Designing an antibody against a VapC45 PIN-like domain

A phenylalanine, followed directly by a proline, sits in a loop amid the many charged residues of this site. The target is a VapC45 PIN-like domain-containing protein from Hyphomicrobiales, and the binder is an antibody Fv. All structures and outcomes here are computed predictions, with no experiment behind them.

Target sequence: MKLLVDHNLSPAIARALQPLYPDHTFQALKDRFPPDTSDVDWMTELDRESGWAVLTKDLRIQSRPHERLALDRSKIVFFFLEGAWRKYSVPEAAARLIRLVPLMAKTVDIADRGRFALPINAGSKLRPHRD

Starting antibody: VH: QVQLTESGPGLVAPSQSLSITCTVSGFSLSLFILHWVRQPPGKGLEWLVVIFFTGSTYYNSALKSRLSISKDNSKSQVFLKMNSLQTDDTAMYYCARDWTLQYWGQGTTLTVSS VL: DIELTQSPATLSVTPGDSVSLSCRASQSVSGALHWYQQKSHESPRLLIKYASSSMSGIPSRFSGSGSGTDFTLSINSVETEDFGMYFCQQSGSAPLTFGGGTKLEIK

The predicted pose of the binder on its target:
């Protein structure tokens, strides 16, 4: 699995996960692309390569029609950190994400696109993300 | 078939300006990222600049004051302009596609000599 | 800027030998490290992306490994067409940077 950590999450999350899963790629959007790269630009680039997923708290894209259209057309899996996730510190979020990497990787292997709410517990099922 | 073809003046005197053109086929410039990369004779590769499909640009900071990139989507062309040329700008100049630089042109040689 | 250091600078080998080429980054690039082959008078050819993902049409004798700062390109049983330059390149942080290269030459 190749996972991109969005601007609204700490780059430290990608850096913490990488040593524990050397067969996966974890990158922070802030580290990969120049400052102020538009959502359409980096999503279009990711869509050129299979196996990318995006981890995010919320996408401002959902409030803009042309950016939503780019999201809907992309072959990218999005994992959303909703509800209780938003209250966790960076270390607490990273600790829980370590347990969820297998679920995310399996989802990326099966689905070529989609938007999912990431569960708190690794034993729980993914749910569709609702706008 | 994806193709990239660089063209330029070949030989230029120091202190002059030039434009190098990358002509592409098999894909639309409105949907893909392009880079310029150079390679001095017998040396390694140096990344110069990227232009995104939206027209946004990012330059190698060491060269930013002398470089300008632009594109014409309707002509399938990307242009690299360089000012204040020096002899150490002598290199093979490549355009390349995608963030991972998967597709490369065959390059065009620029020689800066008096 | 992230500096990539390739070692050794030159490898002299006989066809059939197995070799490993090293690339080390000055800071973590996570898994965003790519390997290129460049033969004399040719443009670079992407062999491996994201440390270990082989490009279509690349012989199975080429493989990549590593993460963070330390990366390796391995060639099992070098063939005569494999001689040339090998470069690593990182895309984990802007600006994009390349290693100085390793020359693979016939002994």
């Amino acid at each position: 699995m190749k996972l991109l950590v969005d601007h609204n999450l700490s780059p430290a999350i990608a850096r913490a996960l990488q040593p524990l899963y050397p067969d996966h790629t974890f990158q922070a959007l802030k580290d990969r692309f120049p400052p102020d790269t538009s959502d359409v630009d980096w999503m279009t680039e990711l869509d050129r390569e299979s196996g990318w997923a995006v981890l995010t708290k919320d996408l401002r894209i959902q409030s803009r029609p042309h950016e939503r259209l780019a999201l809907d057309r992309s072959k990218i899996v999005f994992f959303f950190l909703e509800g209780a996730w938003r209250k966790y510190s960076v270390p607490e979020a990273a600790a829980r994400l370590i347990r969820l990497v297998p679920l995310m990787a399996k989802t990326v292997d099966i689905a070529d696109r989609g938007r999912f709410a990431l569960p708190i517990n690794a034993g729980s099922k993914l749910r569709p993300h609702r706008d | 078939q994806v193709q990239l073809t660089e063209s330029g003046p070949g030989l230029v005197a120091p202190s002059q300006s030039l434009s190098i053109t990358c002509t592409v086929s098999g894909f639309s410039l409105s949907l893909f990222i392009l880079h310029w990369v150079r390679q001095p004779p017998g040396k390694g590769l140096e990344w110069l600049v990227v232009i995104f499909f939206t027209g946004s640009t990012y330059y190698n900071s060491a060269l930013k004051s002398r470089l300008s990139i632009s594109k014409d989507n309707s002509k399938s062309q990307v242009f690299l302009k360089m000012n204040s040329l020096q002899t150490d700008d002598t290199a093979m100049y490549y355009c390349a596609r995608d963030w991972t630089l998967q597709y490369w042109g065959q390059g065009t040689t620029l020689t800066v000599s008096s | 800027d992230i500096e990539l250091t390739q070692s050794p600078a030159t490898l002299s080998v006989t066809p059939g030998d197995s070799v490993s080429l090293s690339c080390r980054a000055s800071q973590s690039v996570s898994g965003a490290l790519h390997w290129y082959q460049q033969k004399s008078h040719e443009s670079p050819r992407l062999l491996i992306k994201y440390a270990s993902s082989s490009m279509s049409g690349i012989p199975s004798r080429f493989s990549g490994s590593g993460s963070g700062t330390d990366f390796t390109l391995s060639i099992n049983s070098v063939e005569t067409e494999d001689f040339g330059m090998y470069f690593c390149q990182q895309s984990g942080s802007a600006p994009l940077t390349f290693g100085g290269g390793t020359k693979l030459e016939i002994k």

The prefixes H: and L: mark the antibody's heavy and light chains, each numbered sequentially, and residues without a prefix belong to the target. Each mutant is made from and compared with the current lead, which at first is the starting antibody.

Is H:Y58R/H:D98H an upgrade? In CDR-H2, H:Tyr58 rests on Pro34 and hydrogen bonds to the Thr37 backbone, while H:Asp98 in CDR-H3 lies near the like-charged Glu45. No, it is a predicted downgrade. The mutant has no reliable placement on the target. Losing the ring against Pro34 may outweigh any relief of charge repulsion, but the two effects cannot be separated.

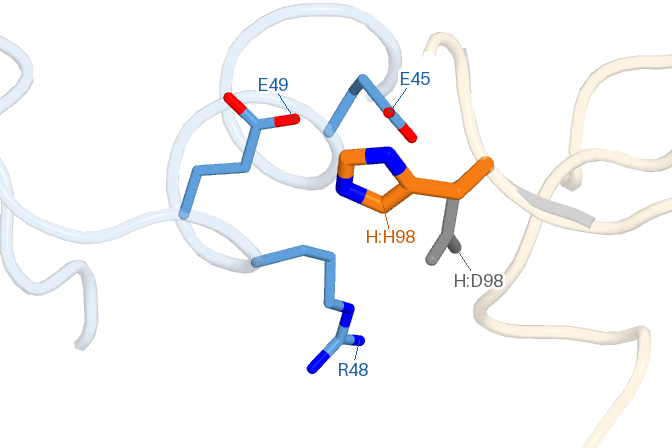
H:D98H, overlaid on the earlier pose, near Glu45, Arg48 and Glu49, with the old side chain gray, the new one orange and target residues blue. Each close-up shows one of several predicted models, with close polar atoms joined by dashes; the description keeps to bonds found in a majority of the models.

Does L:G31D make this a better binder? L:Gly31 in CDR-L1 only grazes Gln18 and Thr25. No, it is predicted to be a worse one, and no dependable binding mode emerges. A carboxylate may be hard to accommodate where there was no side chain at all.

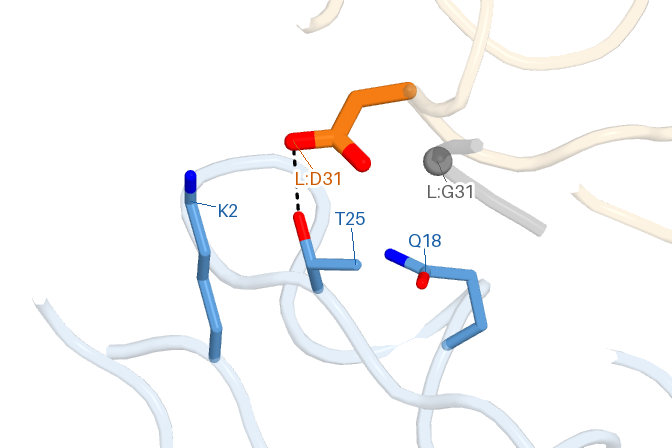
L:G31D with Lys2, Gln18 and Thr25.

If we introduce H:F52Y, should we expect improvement? H:Phe52 in CDR-H2 lies against Phe33, Thr37 and Asp41. No, expect a decline. The model cannot place this mutant with confidence. Tyrosine adds only a hydroxyl, which suggests that the ring's surroundings offer little room or no partner for a polar tip.

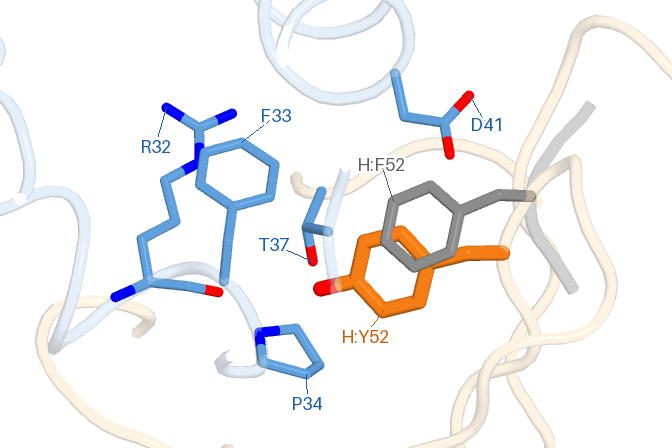
H:F52Y with Phe33, Pro34, Thr37 and Asp41.

Will L:A94Q let the binder engage the target more strongly? L:Ala94 in CDR-L3 touches Pro34 and makes a backbone-to-backbone hydrogen bond with Asp31. Yes, more strongly in the prediction, and this mutant becomes the current lead. Glutamine keeps the Asp31 bond and adds one to the Phe33 backbone. The L:Ser91 backbone also bonds to Gln27, while both position 94 and H:Trp99 lose touch with Pro34. The longer, polar side chain probably helps by reaching a main-chain group that a methyl cannot bond to.

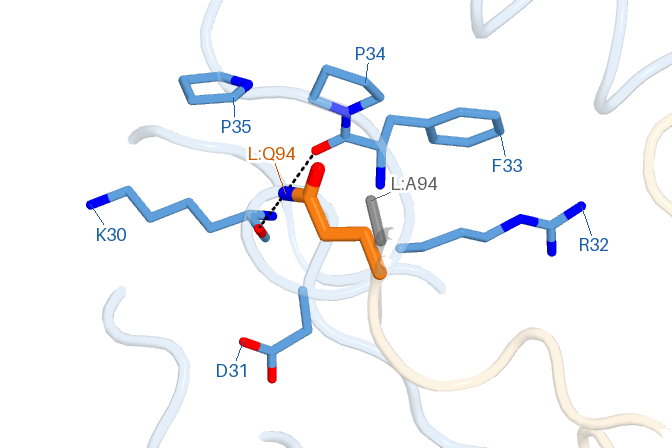
L:A94Q with Asp31, Phe33 and Pro34.

Weaker or stronger: the binder with H:L31W/H:F53R? The backbone of H:Leu31 in CDR-H1 hydrogen bonds to Arg48, and H:Phe53 in CDR-H2 sits against Asp41, Thr44 and Glu45. Much weaker, by prediction, with no credible pose. Arginine might seem suited to those acids, but it replaces a flat packing surface, and tryptophan adds bulk near Arg48. Either could be responsible.

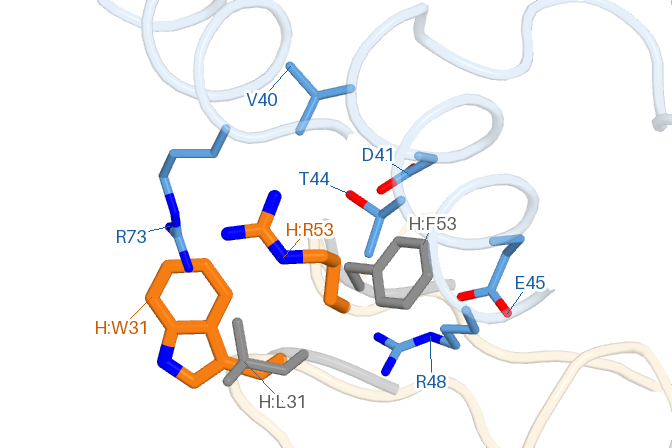
H:L31W/H:F53R with Asp41, Thr44, Glu45 and Arg48.

Is H:W99Q/L:G92Y an upgrade? H:Trp99 in CDR-H3 contacts Arg32, Phe33 and Glu45, and its backbone bonds to Glu45. L:Gly92 in CDR-L3 just brushes Gln27, Asp31 and Arg32. Yes, it is a predicted upgrade, and both substitutions join the current lead. H:Gln99 keeps the Glu45 bond and adds one to the Arg32 backbone, while L:Tyr92 lies against Gln27 and bonds to it through its own backbone.

CDR-H2 also shifts its contacts. H:Ser56 meets Pro34 and Asp36, and H:Phe53 trades Thr44 for Thr37, while H:Phe52 and H:Thr54 lose contacts with Asp41. The gain may come from the new polar bonds, the tyrosine packing or this shift, so neither substitution can take the credit alone.

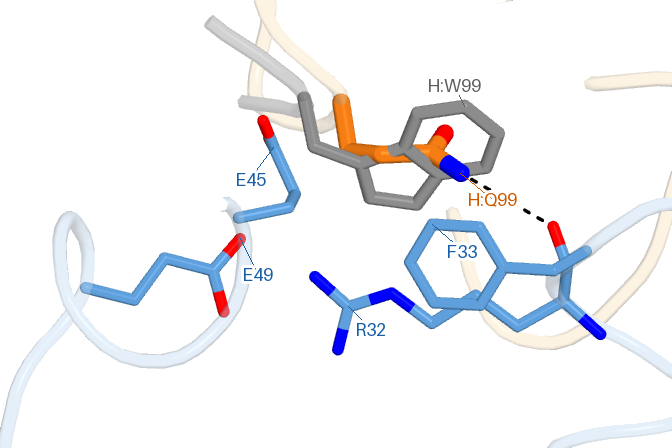
H:W99Q with Arg32, Phe33 and Glu45.

Does H:F32L/L:Y92L make this a better binder? H:Phe32 in CDR-H1 leans on Arg48, and L:Tyr92 has its packing and backbone bond with Gln27. No, the prediction is a far worse one, without a trustworthy pose. Aromatic faces stack well against the flat ends of arginine and glutamine, and branched leucine may be a poor replacement at one or both positions.

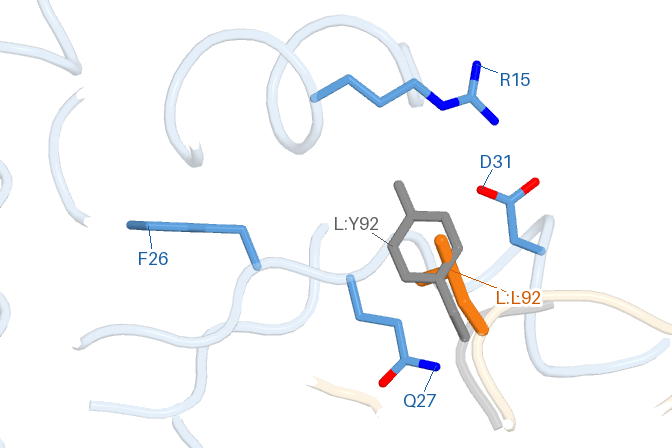
L:Y92L, overlaid on the earlier pose, with Arg15, Phe26, Gln27 and Asp31.

With H:S56D, should we expect the binder to improve? H:Ser56 touches Pro34 and hydrogen bonds to Asp36. No, expect a steep decline. The mutant finds no convincing position. The likely cause is that a hydroxyl able to donate a bond to Asp36 gives way to a negative charge that repels it.

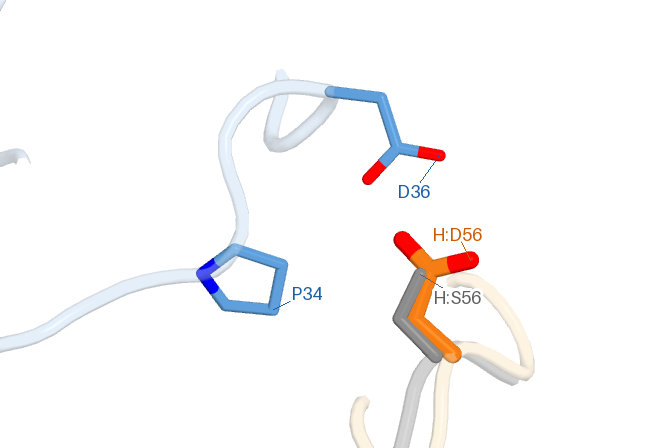
H:S56D, overlaid on the earlier pose, with Pro34 and Asp36.

Will H:F53Q let the binder engage more strongly? In the current lead, H:Phe53 packs against Phe33, Thr37 and Asp41. No, less strongly, according to the model. Glutamine stays on Asp41 and bonds to Glu45, and H:Phe52 and H:Thr54 regain contact with Asp41. However, the ring's packing on Phe33 and Thr37 is gone, as are the H:Ser56 contacts and the bond from H:Gln99 to Arg32. New polar bonds apparently do not repay the loss of the ring.

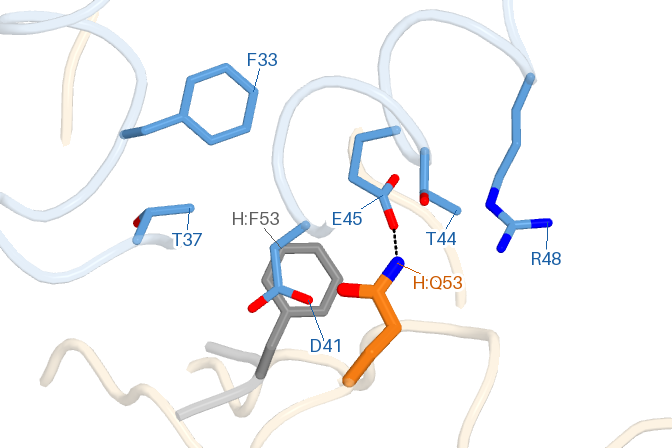
H:F53Q with Phe33, Thr37, Asp41 and Glu45.

Weaker or stronger: the binder with H:F52I? H:Phe52 now rests on Phe33 and Pro34. The prediction is far weaker, and the binding mode is unresolved. Isoleucine is hydrophobic but lacks a flat face. Together with the tyrosine result, this suggests that the position needs the shape of a plain aromatic ring.

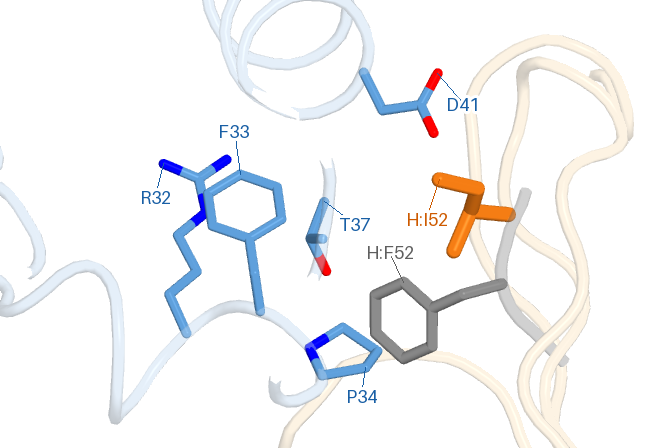
H:F52I with Phe33, Pro34 and Thr37.

Is L:Y50I an upgrade? L:Tyr50 in CDR-L2 contacts Lys2, Glu49 and Trp52, and hydrogen bonds to Arg32 and Glu49. No, it is a large predicted downgrade, with no reliable pose. Tyrosine supplies both a broad ring and a hydroxyl to this mixed aromatic and charged patch, and isoleucine probably suffers for offering neither.

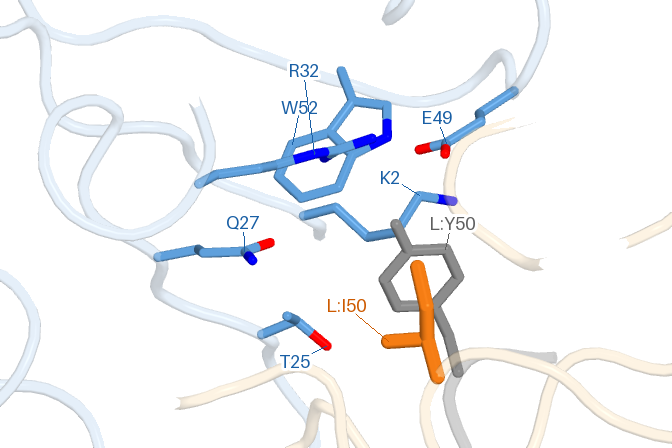
L:Y50I, overlaid on the earlier pose, with Lys2, Arg32, Glu49 and Trp52.

Does H:T54K make this a better binder? H:Thr54 in CDR-H2 makes only glancing contact with Asp36 and Asp41. Yes, the model says it does, and this mutant becomes the current lead. Lysine lies along Asp36 and forms a salt bridge with Asp41. Elsewhere, the framework residue L:Lys49 bonds to the Glu49 backbone, and H:Gln99 loses its bond to Arg32. A long, positive side chain plausibly suits two acids that threonine could hardly reach.

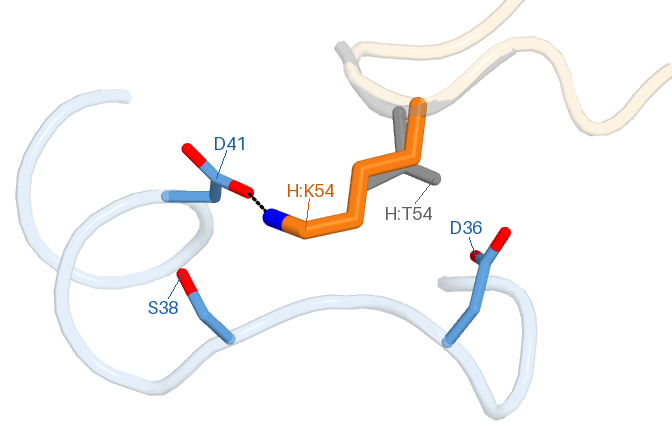
H:T54K with Asp36, Ser38 and Asp41.

If we introduce H:F53G/H:S56A, should we expect improvement? H:Phe53 covers Phe33, Thr37 and Asp41, while H:Ser56 touches Pro34 and bonds to Asp36. No, expect a decline. Glycine scarcely reaches Asp41, and alanine touches Asp36 without a hydrogen bond. H:Phe52 picks up Thr37 and Asp41, but H:Lys54 gives up Asp36 and its salt bridge, gaining only a backbone bond to Asp41. The L:Lys49 bond also disappears. Removing the ring, the hydroxyl or both seems to unsettle the loop.

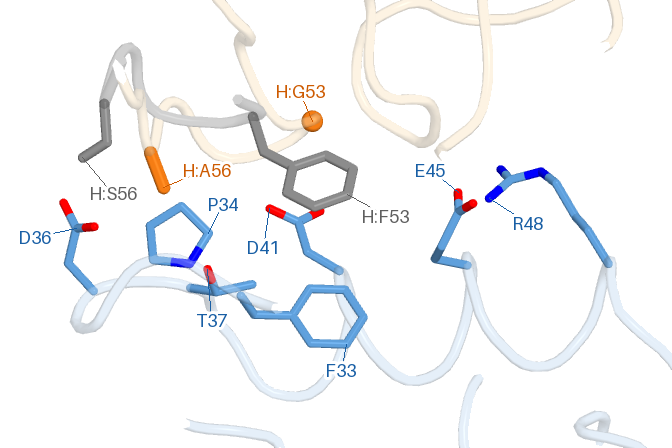
H:F53G/H:S56A with Phe33, Pro34, Asp36, Thr37 and Asp41.

Will H:I33T/L:A32Q let the binder engage more strongly? H:Ile33 in CDR-H1 is only just in contact with Glu45, and L:Ala32 in CDR-L1 with Thr25 and Gln27. No, far less strongly in the prediction, which yields no settled pose. Such light contacts do not explain so large a loss. Glutamine may crowd the interface, or isoleucine may be needed to support neighboring loops.

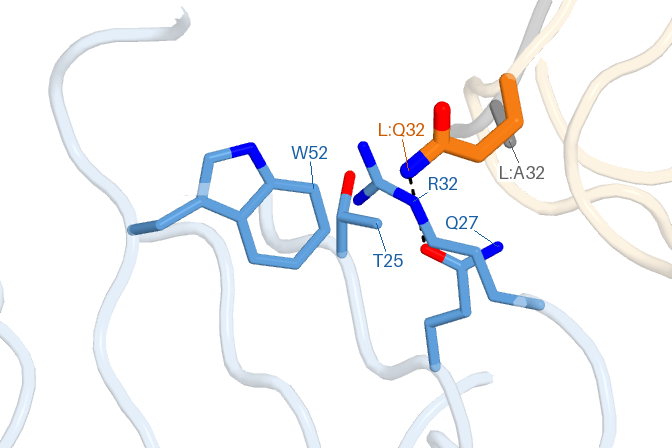
L:A32Q with Thr25, Gln27, Arg32 and Trp52.

Weaker or stronger: the binder with H:F32Y? H:Phe32 packs against Arg48. Neither, as the two are predicted to be about equal, and the current lead stays. Tyrosine makes the same contact, so the ring appears to do the work while the hydroxyl adds nothing evident.

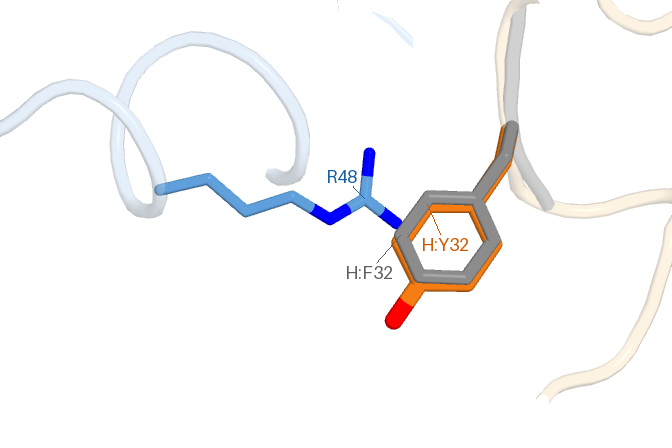
H:F32Y with Arg48.

Is H:F53A an upgrade? H:Phe53 still sits against Phe33, Thr37 and Asp41. No, it is a large predicted downgrade. Alanine holds no consistent contact, and H:Lys54 loses Asp36 and its salt bridge, merely touching Asp41. L:Gln94 regains its backbone bond to Asp31 and H:Asp98 is no longer close to Glu45, but these changes do not rescue the mutant. The ring probably both packs on the target and helps position the lysine. The contacts do not explain why the glycine-containing double mutant loses less.

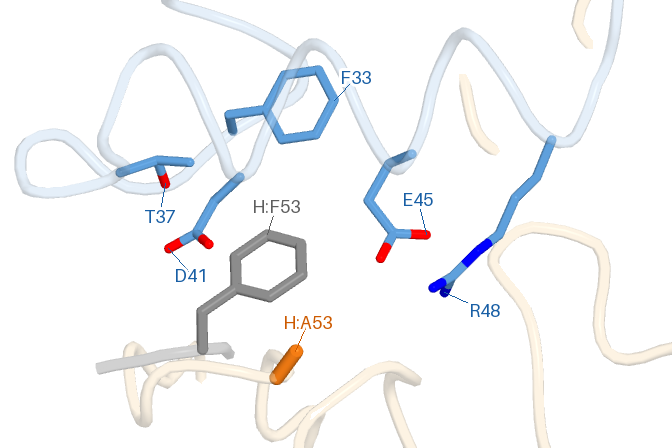
H:F53A with Phe33, Thr37, Asp41 and Glu45.

The best design overall carries H:T54K/H:W99Q/L:G92Y/L:A94Q. It is predicted to be far better than the starting antibody, although confidence in its modelled interface is only moderate.

Final antibody: VH: QVQLTESGPGLVAPSQSLSITCTVSGFSLSLFILHWVRQPPGKGLEWLVVIFFKGSTYYNSALKSRLSISKDNSKSQVFLKMNSLQTDDTAMYYCARDQTLQYWGQGTTLTVSS VL: DIELTQSPATLSVTPGDSVSLSCRASQSVSGALHWYQQKSHESPRLLIKYASSSMSGIPSRFSGSGSGTDFTLSINSVETEDFGMYFCQQSYSQPLTFGGGTKLEIK

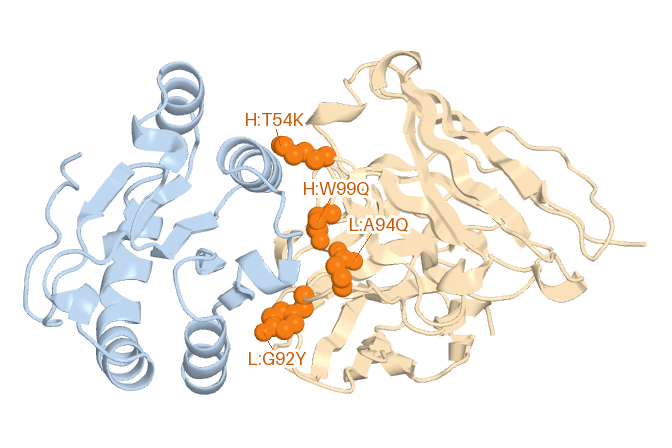
The whole final complex, with the target pale blue, the binder pale orange and side chains that differ from the start as orange spheres.

The predictions favor a binder that covers the loop from Phe33 to Thr37 with aromatic rings and complements the acids beside it. That means phenylalanine at H:52 and H:53, with H:Tyr58 against Pro34, lysine at H:54 to pair with Asp41, and serine at H:56 to bond to Asp36. They also favor L:Tyr50 against Lys2, Glu49 and Trp52, and either phenylalanine or tyrosine at H:32 against Arg48. H:Gln99 near Arg32 and Glu45 and L:Tyr92 on Gln27 are supported as a pair. L:Gln94 helps when introduced, though its contacts are not evident in the final model.

The predictions argue against aspartate at H:56 or L:31, a hydroxyl on the H:52 ring, and smaller or aliphatic replacements for the rings at H:52, H:53 and L:50. The modelled gains come from mutants that keep those rings and give longer or larger side chains to small residues around them, though only where the added chemistry finds a partner on the target.